The target was a TlpA family protein disulfide reductase from Emticicia.

Target sequence: MCKSLSLKKIRFNIDELISTGQRVKTLTEILNNQLTYIDFWASWCVPCRQEMPDSKKLAIDYKNKGINFVYISMDHNPVAWQKAIKQIGLSETHNYLLPKGNDSEIAKKLKIVAIPRYIIMDKEGRIVNSDAPRPSDPKIREVFDDMLKK

Starting minibinder: MTELEKFAKKLKKYVKNPEDFLKLAKKEGYPAILAGDPKDKIQYVFIDKDGNAYAYDPETGKVEKIKQ

In silico complex, binder last:
């Protein structure tokens, strides 16, 4: 089921998200009128954290080229989440928490059963790639470059 | 026997694959998810009532708390 998720519009219910700034932004604000690469991770997830150096480099390389980077944690422990943000150097990025983790409606709709998981949304909030390459995979740059040429 | 030790025994007895793990954890009231690269070994992770994450190793039958 989850491996064959259609590229149809999936309404992203942002009411479940908590931000580091206390105020939950609208979907329009989160997407920042850009293609958006979403990283589903958790502070306890070693392979997720191992991708973060490549993720930060990727974000720098594409920041002014129309790709928005968003990090959504599946932690049930907000203190562990905030500590991990500081430890891995994500404080200047767009960070959100799903406090229900894999029991959230977002995780159920996207059929997230394993992390790390990467999703690309268009600026209208449509999921255009439900299982995108990870930051360390050079294919992610080909995907971004192809999408940006439209 | 602690609730964690009881759950660990059920995991060892009933879980043969990732689907079994997710089903059993849900039945027992533990949020659960897999962690890892699809090309590599998948970690079986569940969350206790206090929000602590634990890894189940199906080869040894052991449950260990994940630091973070």
């Amino acid at each position: 089921m989850c491996k064959s998720l259609s590229l149809k519009k999936i309404r992203f219910n942002i009411d479940e998200l908590i931000s580091t700034g206390q105020r939950v932004k609208t979907l329009t604000e989160i997407l920042n009128n850009q293609l958006t690469y979403i990283d589903f991770w958790a502070s306890w997830c070693v392979p997720c954290r191992q991708e973060m150096p490549d993720s930060k480099k990727l974000a720098i390389d594409y920041k002014n080229k129309g790709i928005n980077f968003v990090y959504i944690s599946m932690d049930h422990n907000p203190v562990a989440w905030q500590k991990a943000i500081k430890q891995i150097g994500l404080s200047e990025t767009h960070n959100y928490l799903l406090p229900k983790g894999n029991d959230s409606e977002i995780a159920k709709k996207l059929k997230i059963v394993a992390i790390p998981r990467y999703i690309i949304m268009d600026k209208e909030g449509r999921i255009v790639n439900s299982d995108a390459p990870r930051p360390s995979d050079p294919k992610i740059r080909e995907v971004f470059d192809d999408m940006l040429k439209k | 026997m602690t609730e964690l030790e009881k759950f660990a025994k059920k995991l060892k007895k009933y879980v043969k694959n990732p689907e079994d793990f997710l089903k059993l954890a849900k039945k027992e009231g533990y949020p659960a998810i897999l962690a890892g690269d699809p090309k590599d070994k998948i970690q079986y992770v569940f969350i206790d009532k206090d929000g602590n994450a634990y890894a189940y190793d199906p080869e040894t039958g052991k449950v260990e708390k994940i630091k973070q």

The site consisted mainly of target loops bearing W44, H76, N102, V113 to I115, and R134. The binder's first strand and adjoining loop formed backbone hydrogen bonds with target V113 and I115, while several side chains gathered around target W44. All structures and binding effects described here were computed, not measured.

## Variant 1

The substitutions were P to A at position 31, L to I at position 34 and Q to M at position 68, whose original residues packed against target H76, A114 and W44, respectively. The variant was a far poorer predicted binder. Binder I34 kept the backbone bonds and M68 added target A80, but A31 lost target H76, possibly the main cost.

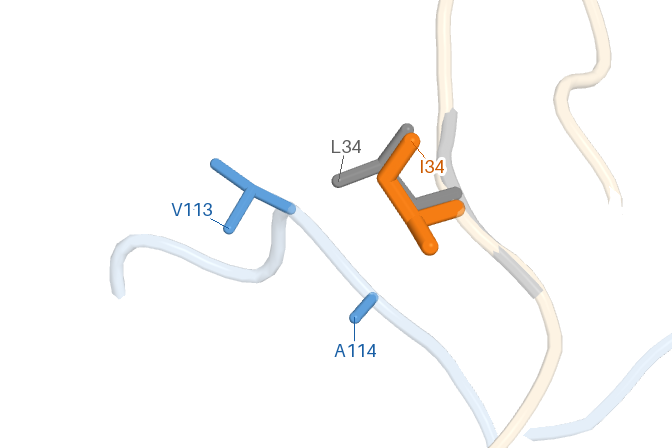
L to I at position 34 beside target V113 and A114, with the old side chain gray, the new orange and target residues blue. The close-ups each come from a single predicted structure, whose polar contacts are dashed; the text follows the consensus of the predictions, so the two can differ.

## Variant 2

This variant combined G to I at position 36, D to Q at position 37 and I to T at position 47, where the binder had contacted target I115, R134 and H76, respectively. It was a poorer predicted binder. Binder Q37 left target R134 for P47, and binder T47 only grazed target H76; either loss may have mattered.

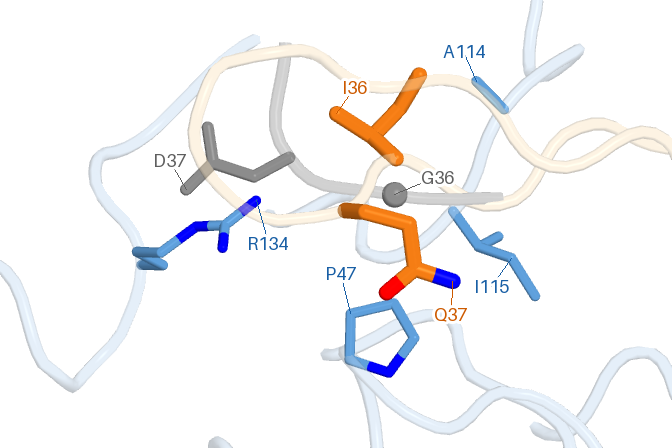
G to I at position 36 and D to Q at position 37, with target P47, A114, I115 and R134.

## Variant 3

G to N at position 36, backbone-bonded to target I115, accompanied V to I at position 45 and Q to F at position 68, both against target W44. A poorer predicted binder resulted. Binder F68 traded target W44 for S43, R49 and A80, while the other two kept their contacts, leaving the cause unclear.

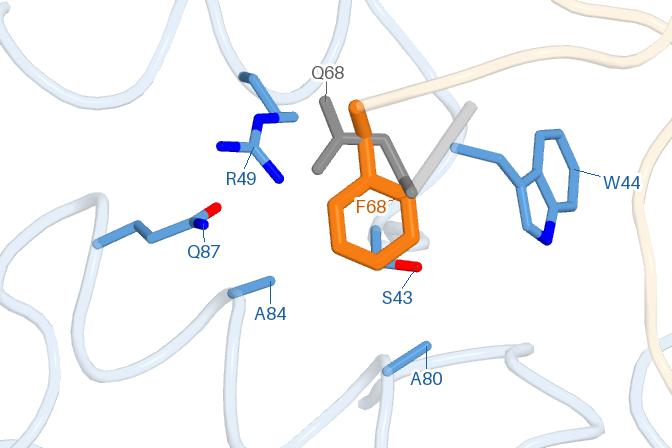
Q to F at position 68, with target S43, W44, R49 and A80.

## Variant 4

D to T at position 37 replaced a salt-bridge partner of target R134, while P to A at position 18 and I to L at position 42 altered residues without steady target contacts. This was a better predicted binder and became the working design. Binder T37 still packed against target R134, so the salt bridge appeared dispensable, although the contacts did not explain the gain.

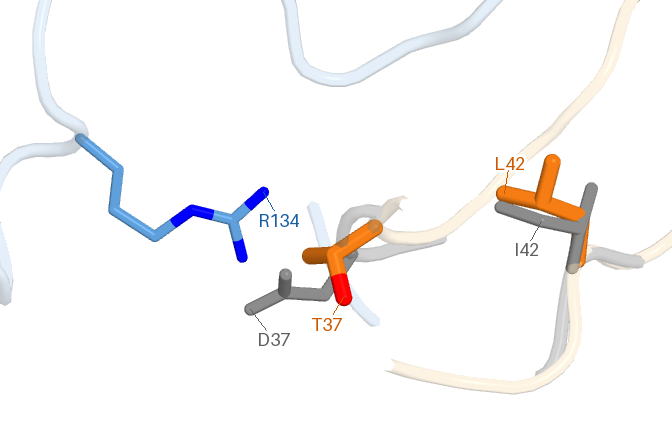
D to T at position 37 and I to L at position 42, with target R134.

## Variant 5

The substitutions were L to F at position 22, I to A at position 33 and L to D at position 34. Binder L22 had grazed target V113, while binder I33 and L34 together covered target W44, N102 and V113 to I115. The variant was a far poorer predicted binder and could not be placed reliably. Stripping hydrophobic surface from the first strand probably contributed.

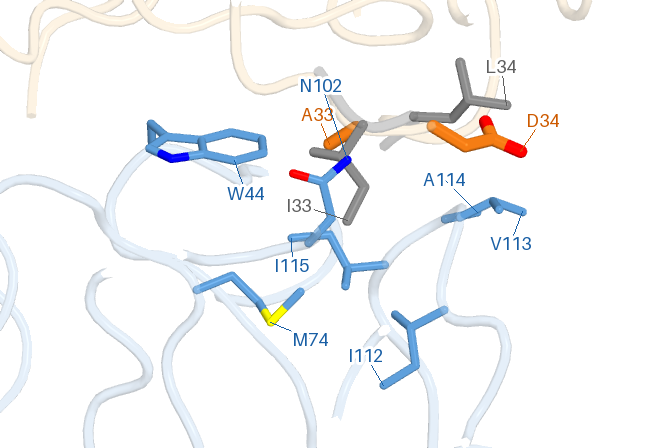
I to A at position 33 and L to D at position 34, overlaid on the earlier pose near target W44 and V113 to I115.

## Variant 6

P to I at position 31, T to S at position 37 and V to F at position 45 changed residues touching target H76, R134 and W44, respectively. The result was a much poorer predicted binder, with no dependable binding arrangement. Phenylalanine may have been too bulky beside target W44.

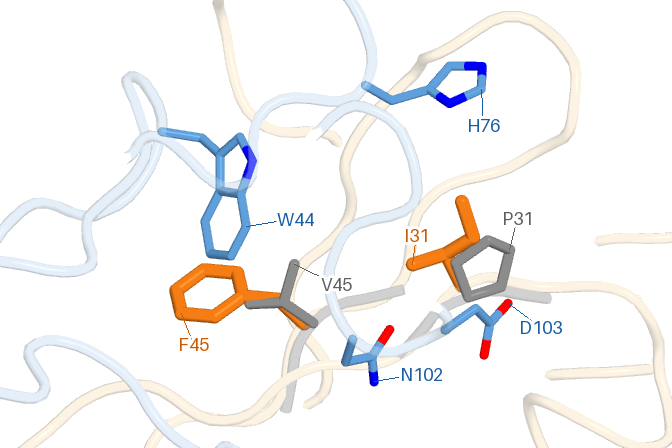
P to I at position 31 and V to F at position 45, with target W44 and H76.

## Variant 7

This variant carried P to H at position 31, A to S at position 32 and Q to L at position 68. The old residues had met target H76, N102, and W44 with A80, respectively. It was a poorer predicted binder, even though binder H31 hydrogen-bonded to target H76 and D103. Binder I33 lost target A114, perhaps because proline had helped position the strand.

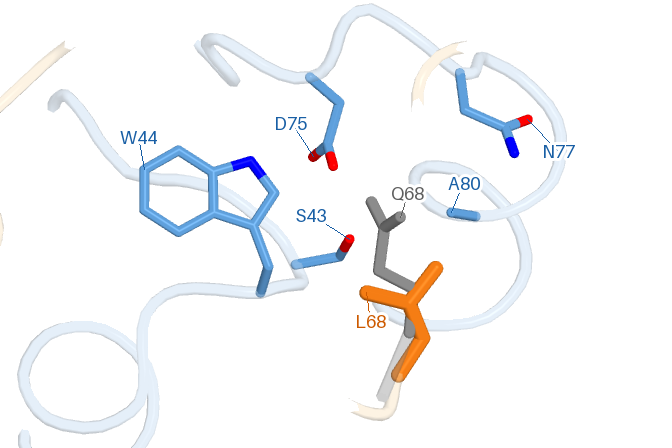
Q to L at position 68, with target S43, W44 and A80.

## Variant 8

I to Y at position 33 came with Q to E at position 43 and V to I at position 45. Binder I33 had touched target W44, N102 and V113 to I115; binder V45 touched target W44, and Q43 had no steady partner. A better predicted binder, this became the working design. Binder Y33 packed against target W44, M74, H76 and N102, hydrogen-bonding to H76 and the N102 backbone. A hydroxyl-bearing ring plausibly suited this partly polar pocket, though its effect was not isolated.

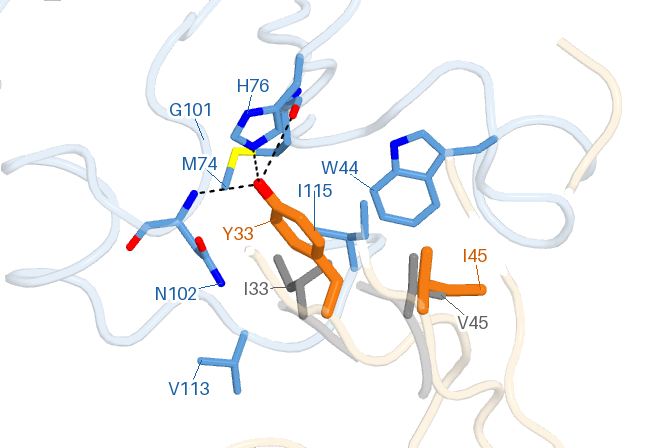
I to Y at position 33 and V to I at position 45, with target W44, M74, H76 and N102.

## Variant 9

I to V at position 45, I to F at position 47 and A to V at position 53 all altered residues against target W44; binder I47 also touched target H76. The combination gave a poorer predicted binder. These contacts persisted, but binder I66 lost target W44, suggesting that the larger residues crowded the cluster.

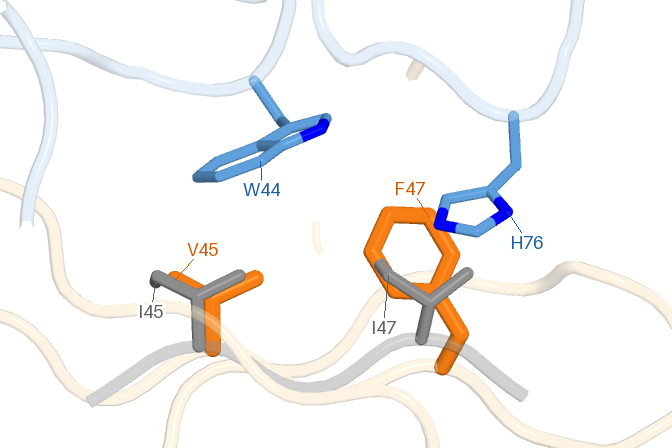
I to F at position 47 and I to V at position 45, with target W44 and H76.

## Variant 10

L to A at position 22 and L to V at position 34 changed two partners of target V113, and I to W at position 66 changed a partner of target W44. The variant was a poorer predicted binder. Binder W66 added target V46, but A22 lost its contact and V34 lacked the backbone bond to target V113, possibly loosening that edge.

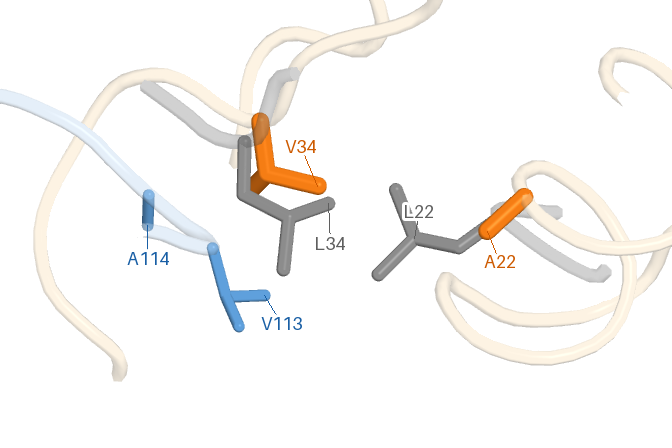
L to V at position 34 and L to A at position 22, with target V113 and A114.

## Variant 11

P to K at position 31, A to P at position 32 and Y to I at position 33 altered the stretch contacting target W44, M74, H76 and N102. A far poorer predicted binder emerged. Binder I33 lacked tyrosine's hydrogen bonds and its reach to target M74 and H76, a likely part of the decline.

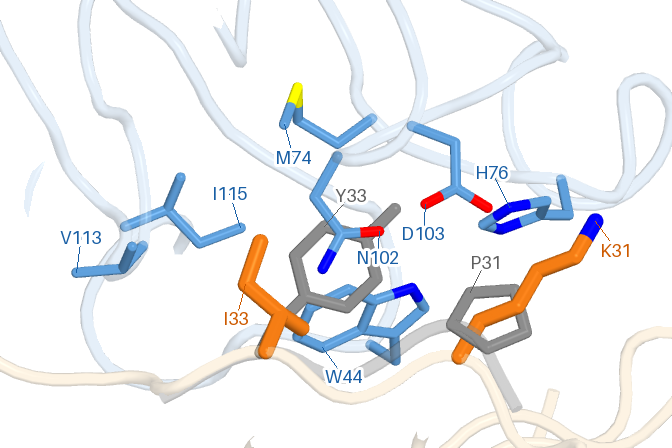
Y to I at position 33 and P to K at position 31, with target M74, H76 and N102.

## Variant 12

L to R at position 22, against target V113, joined P to K at position 31 and Y to I at position 33, both against target H76. This too was a far poorer predicted binder. Binder K31 formed a salt bridge with target D103, which apparently could not offset losing target H76 and most contact with V113.

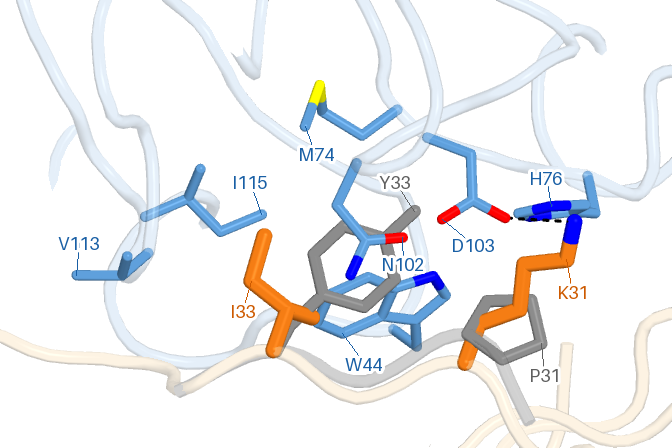
Y to I at position 33 and P to K at position 31, with target H76, D103 and V113.

## Variant 13

A to G at position 32, backbone-bonded to target N102, accompanied I to T at position 45 and I to W at position 66, both against target W44. It made a poorer predicted binder. The contacts survived and binder W66 added target V46, so glycine's flexibility, threonine's polarity or tryptophan's bulk may have been responsible.

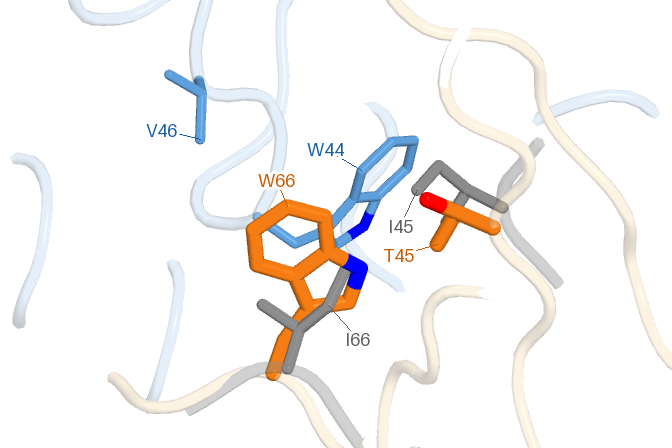
I to W at position 66 and I to T at position 45, with target W44 and V46.

## Variant 14

D to E at position 20, P to S at position 38 and K to P at position 67 replaced residues without steady target contacts. The variant was a better predicted binder and became the working design. The new residues also lacked such contacts, but binder T37 gained target P116, suggesting an indirect effect through loop shape.

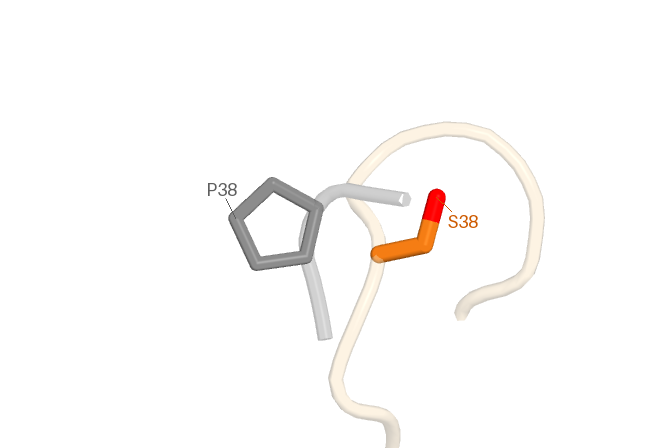
P to S at position 38, with no target residue near enough to draw.

## Variant 15

The substitutions were A to I at position 32, Y to F at position 33 and A to V at position 35. The first two residues had hydrogen-bonded to target N102 and H76, respectively, and the third touched target P47. This was a much poorer predicted binder. Binder F33 kept most packing but lost the hydrogen bond, V35 added target C45, and binder T37 lost target P116 and R134. Either loss could have contributed.

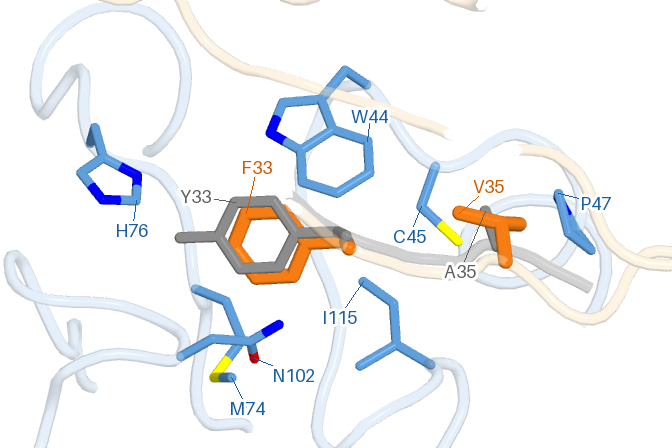
Y to F at position 33 and A to V at position 35, with target W44, C45, P47 and H76.

## Variant 16

L to R at position 34, T to I at position 37 and Q to R at position 68 changed partners of target V113 to I115, P116 with R134, and A80, respectively. The outcome was a far poorer predicted binder. Binder R34 lost target V113, binder I37 exchanged target P116 for P47, and binder R68 only brushed target A80. Arginine probably suited the nonpolar V113 patch poorly.

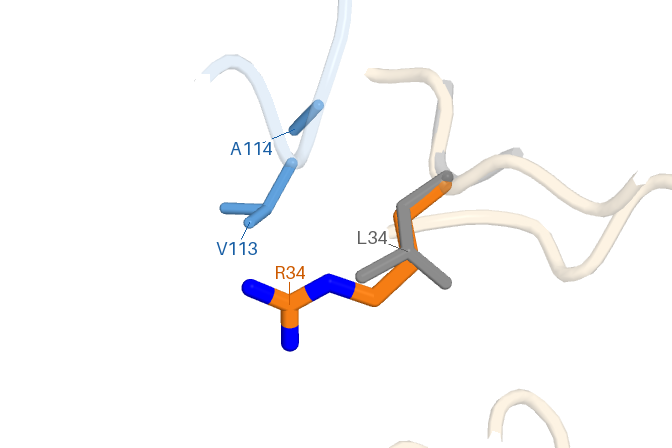
L to R at position 34, with target V113 and A114.

## Variant 17

L to Y at position 34 and G to W at position 36, both backbone-bonded to target I115, came with I to V at position 66, against target W44. Together they gave a far poorer predicted binder. The backbone bonds held and binder W36 reached target A114, but binder T37 lost target P116 and R134, suggesting that bulk displaced the loop.

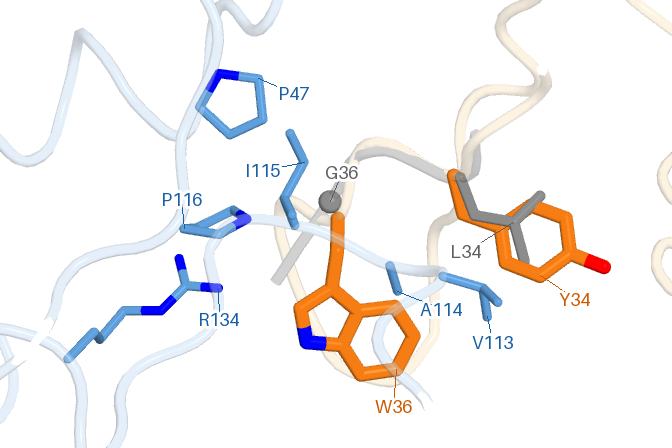
L to Y at position 34 and G to W at position 36, with target V113 to P116 and R134.

## Variant 18

A to S at position 32 and Y to T at position 33 altered hydrogen-bond partners of target N102 and H76, while T to W at position 37 altered a neighbor of target P116 and R134. The variant was a much poorer predicted binder. Although binder W37 added target P47 and E51, binder T33 lost target M74, H76 and G101, probably leaving the pocket underfilled.

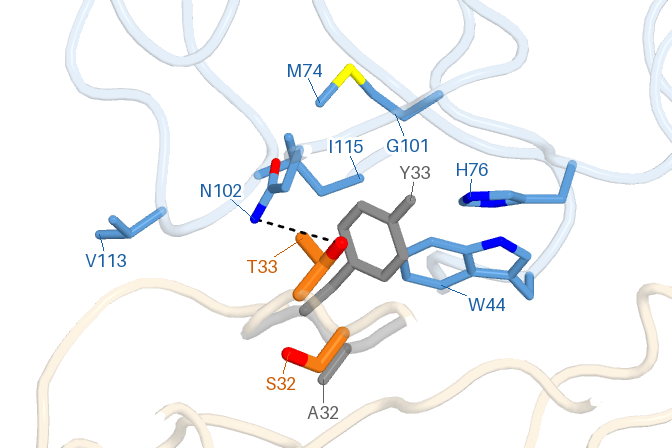
Y to T at position 33 and A to S at position 32, with target M74, H76, G101 and N102.

## Final design

Variant 14, which retained the substitutions of variants 4 and 8, was the best overall. It was a far better predicted binder than the start, with a confidently modelled interface.

Final sequence: MTELEKFAKKLKKYVKNAEEFLKLAKKEGYPAYLAGTSKDKLEYIFIDKDGNAYAYDPETGKVEKIPQ

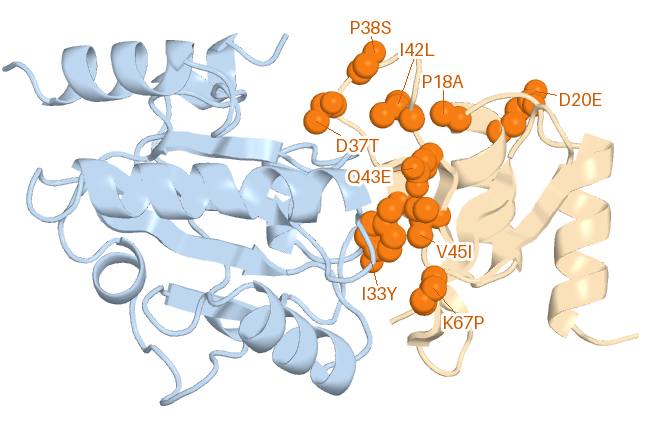
The final complex, with the target pale blue, the binder pale orange and side chains differing from the start as orange spheres.

Because substitutions always came in groups, preferences at single positions remained inferences. The predictions favored a binder segment whose backbone bonded to target N102 through position 32 and to target I115 through positions 34 and 36. Along it they favored proline at 31, tyrosine at 33 to fill the pocket and bond to target H76, leucine at 34, small residues at 32, 35 and 36, and threonine at 37 against target P116 and R134. Around target W44 they favored aliphatic side chains, namely binder I45, I47, A53 and I66. They disfavored variants that shrank position 33 or removed its hydroxyl, put charge at 34, enlarged 36, or brought aromatic bulk to 45, 47 or 66.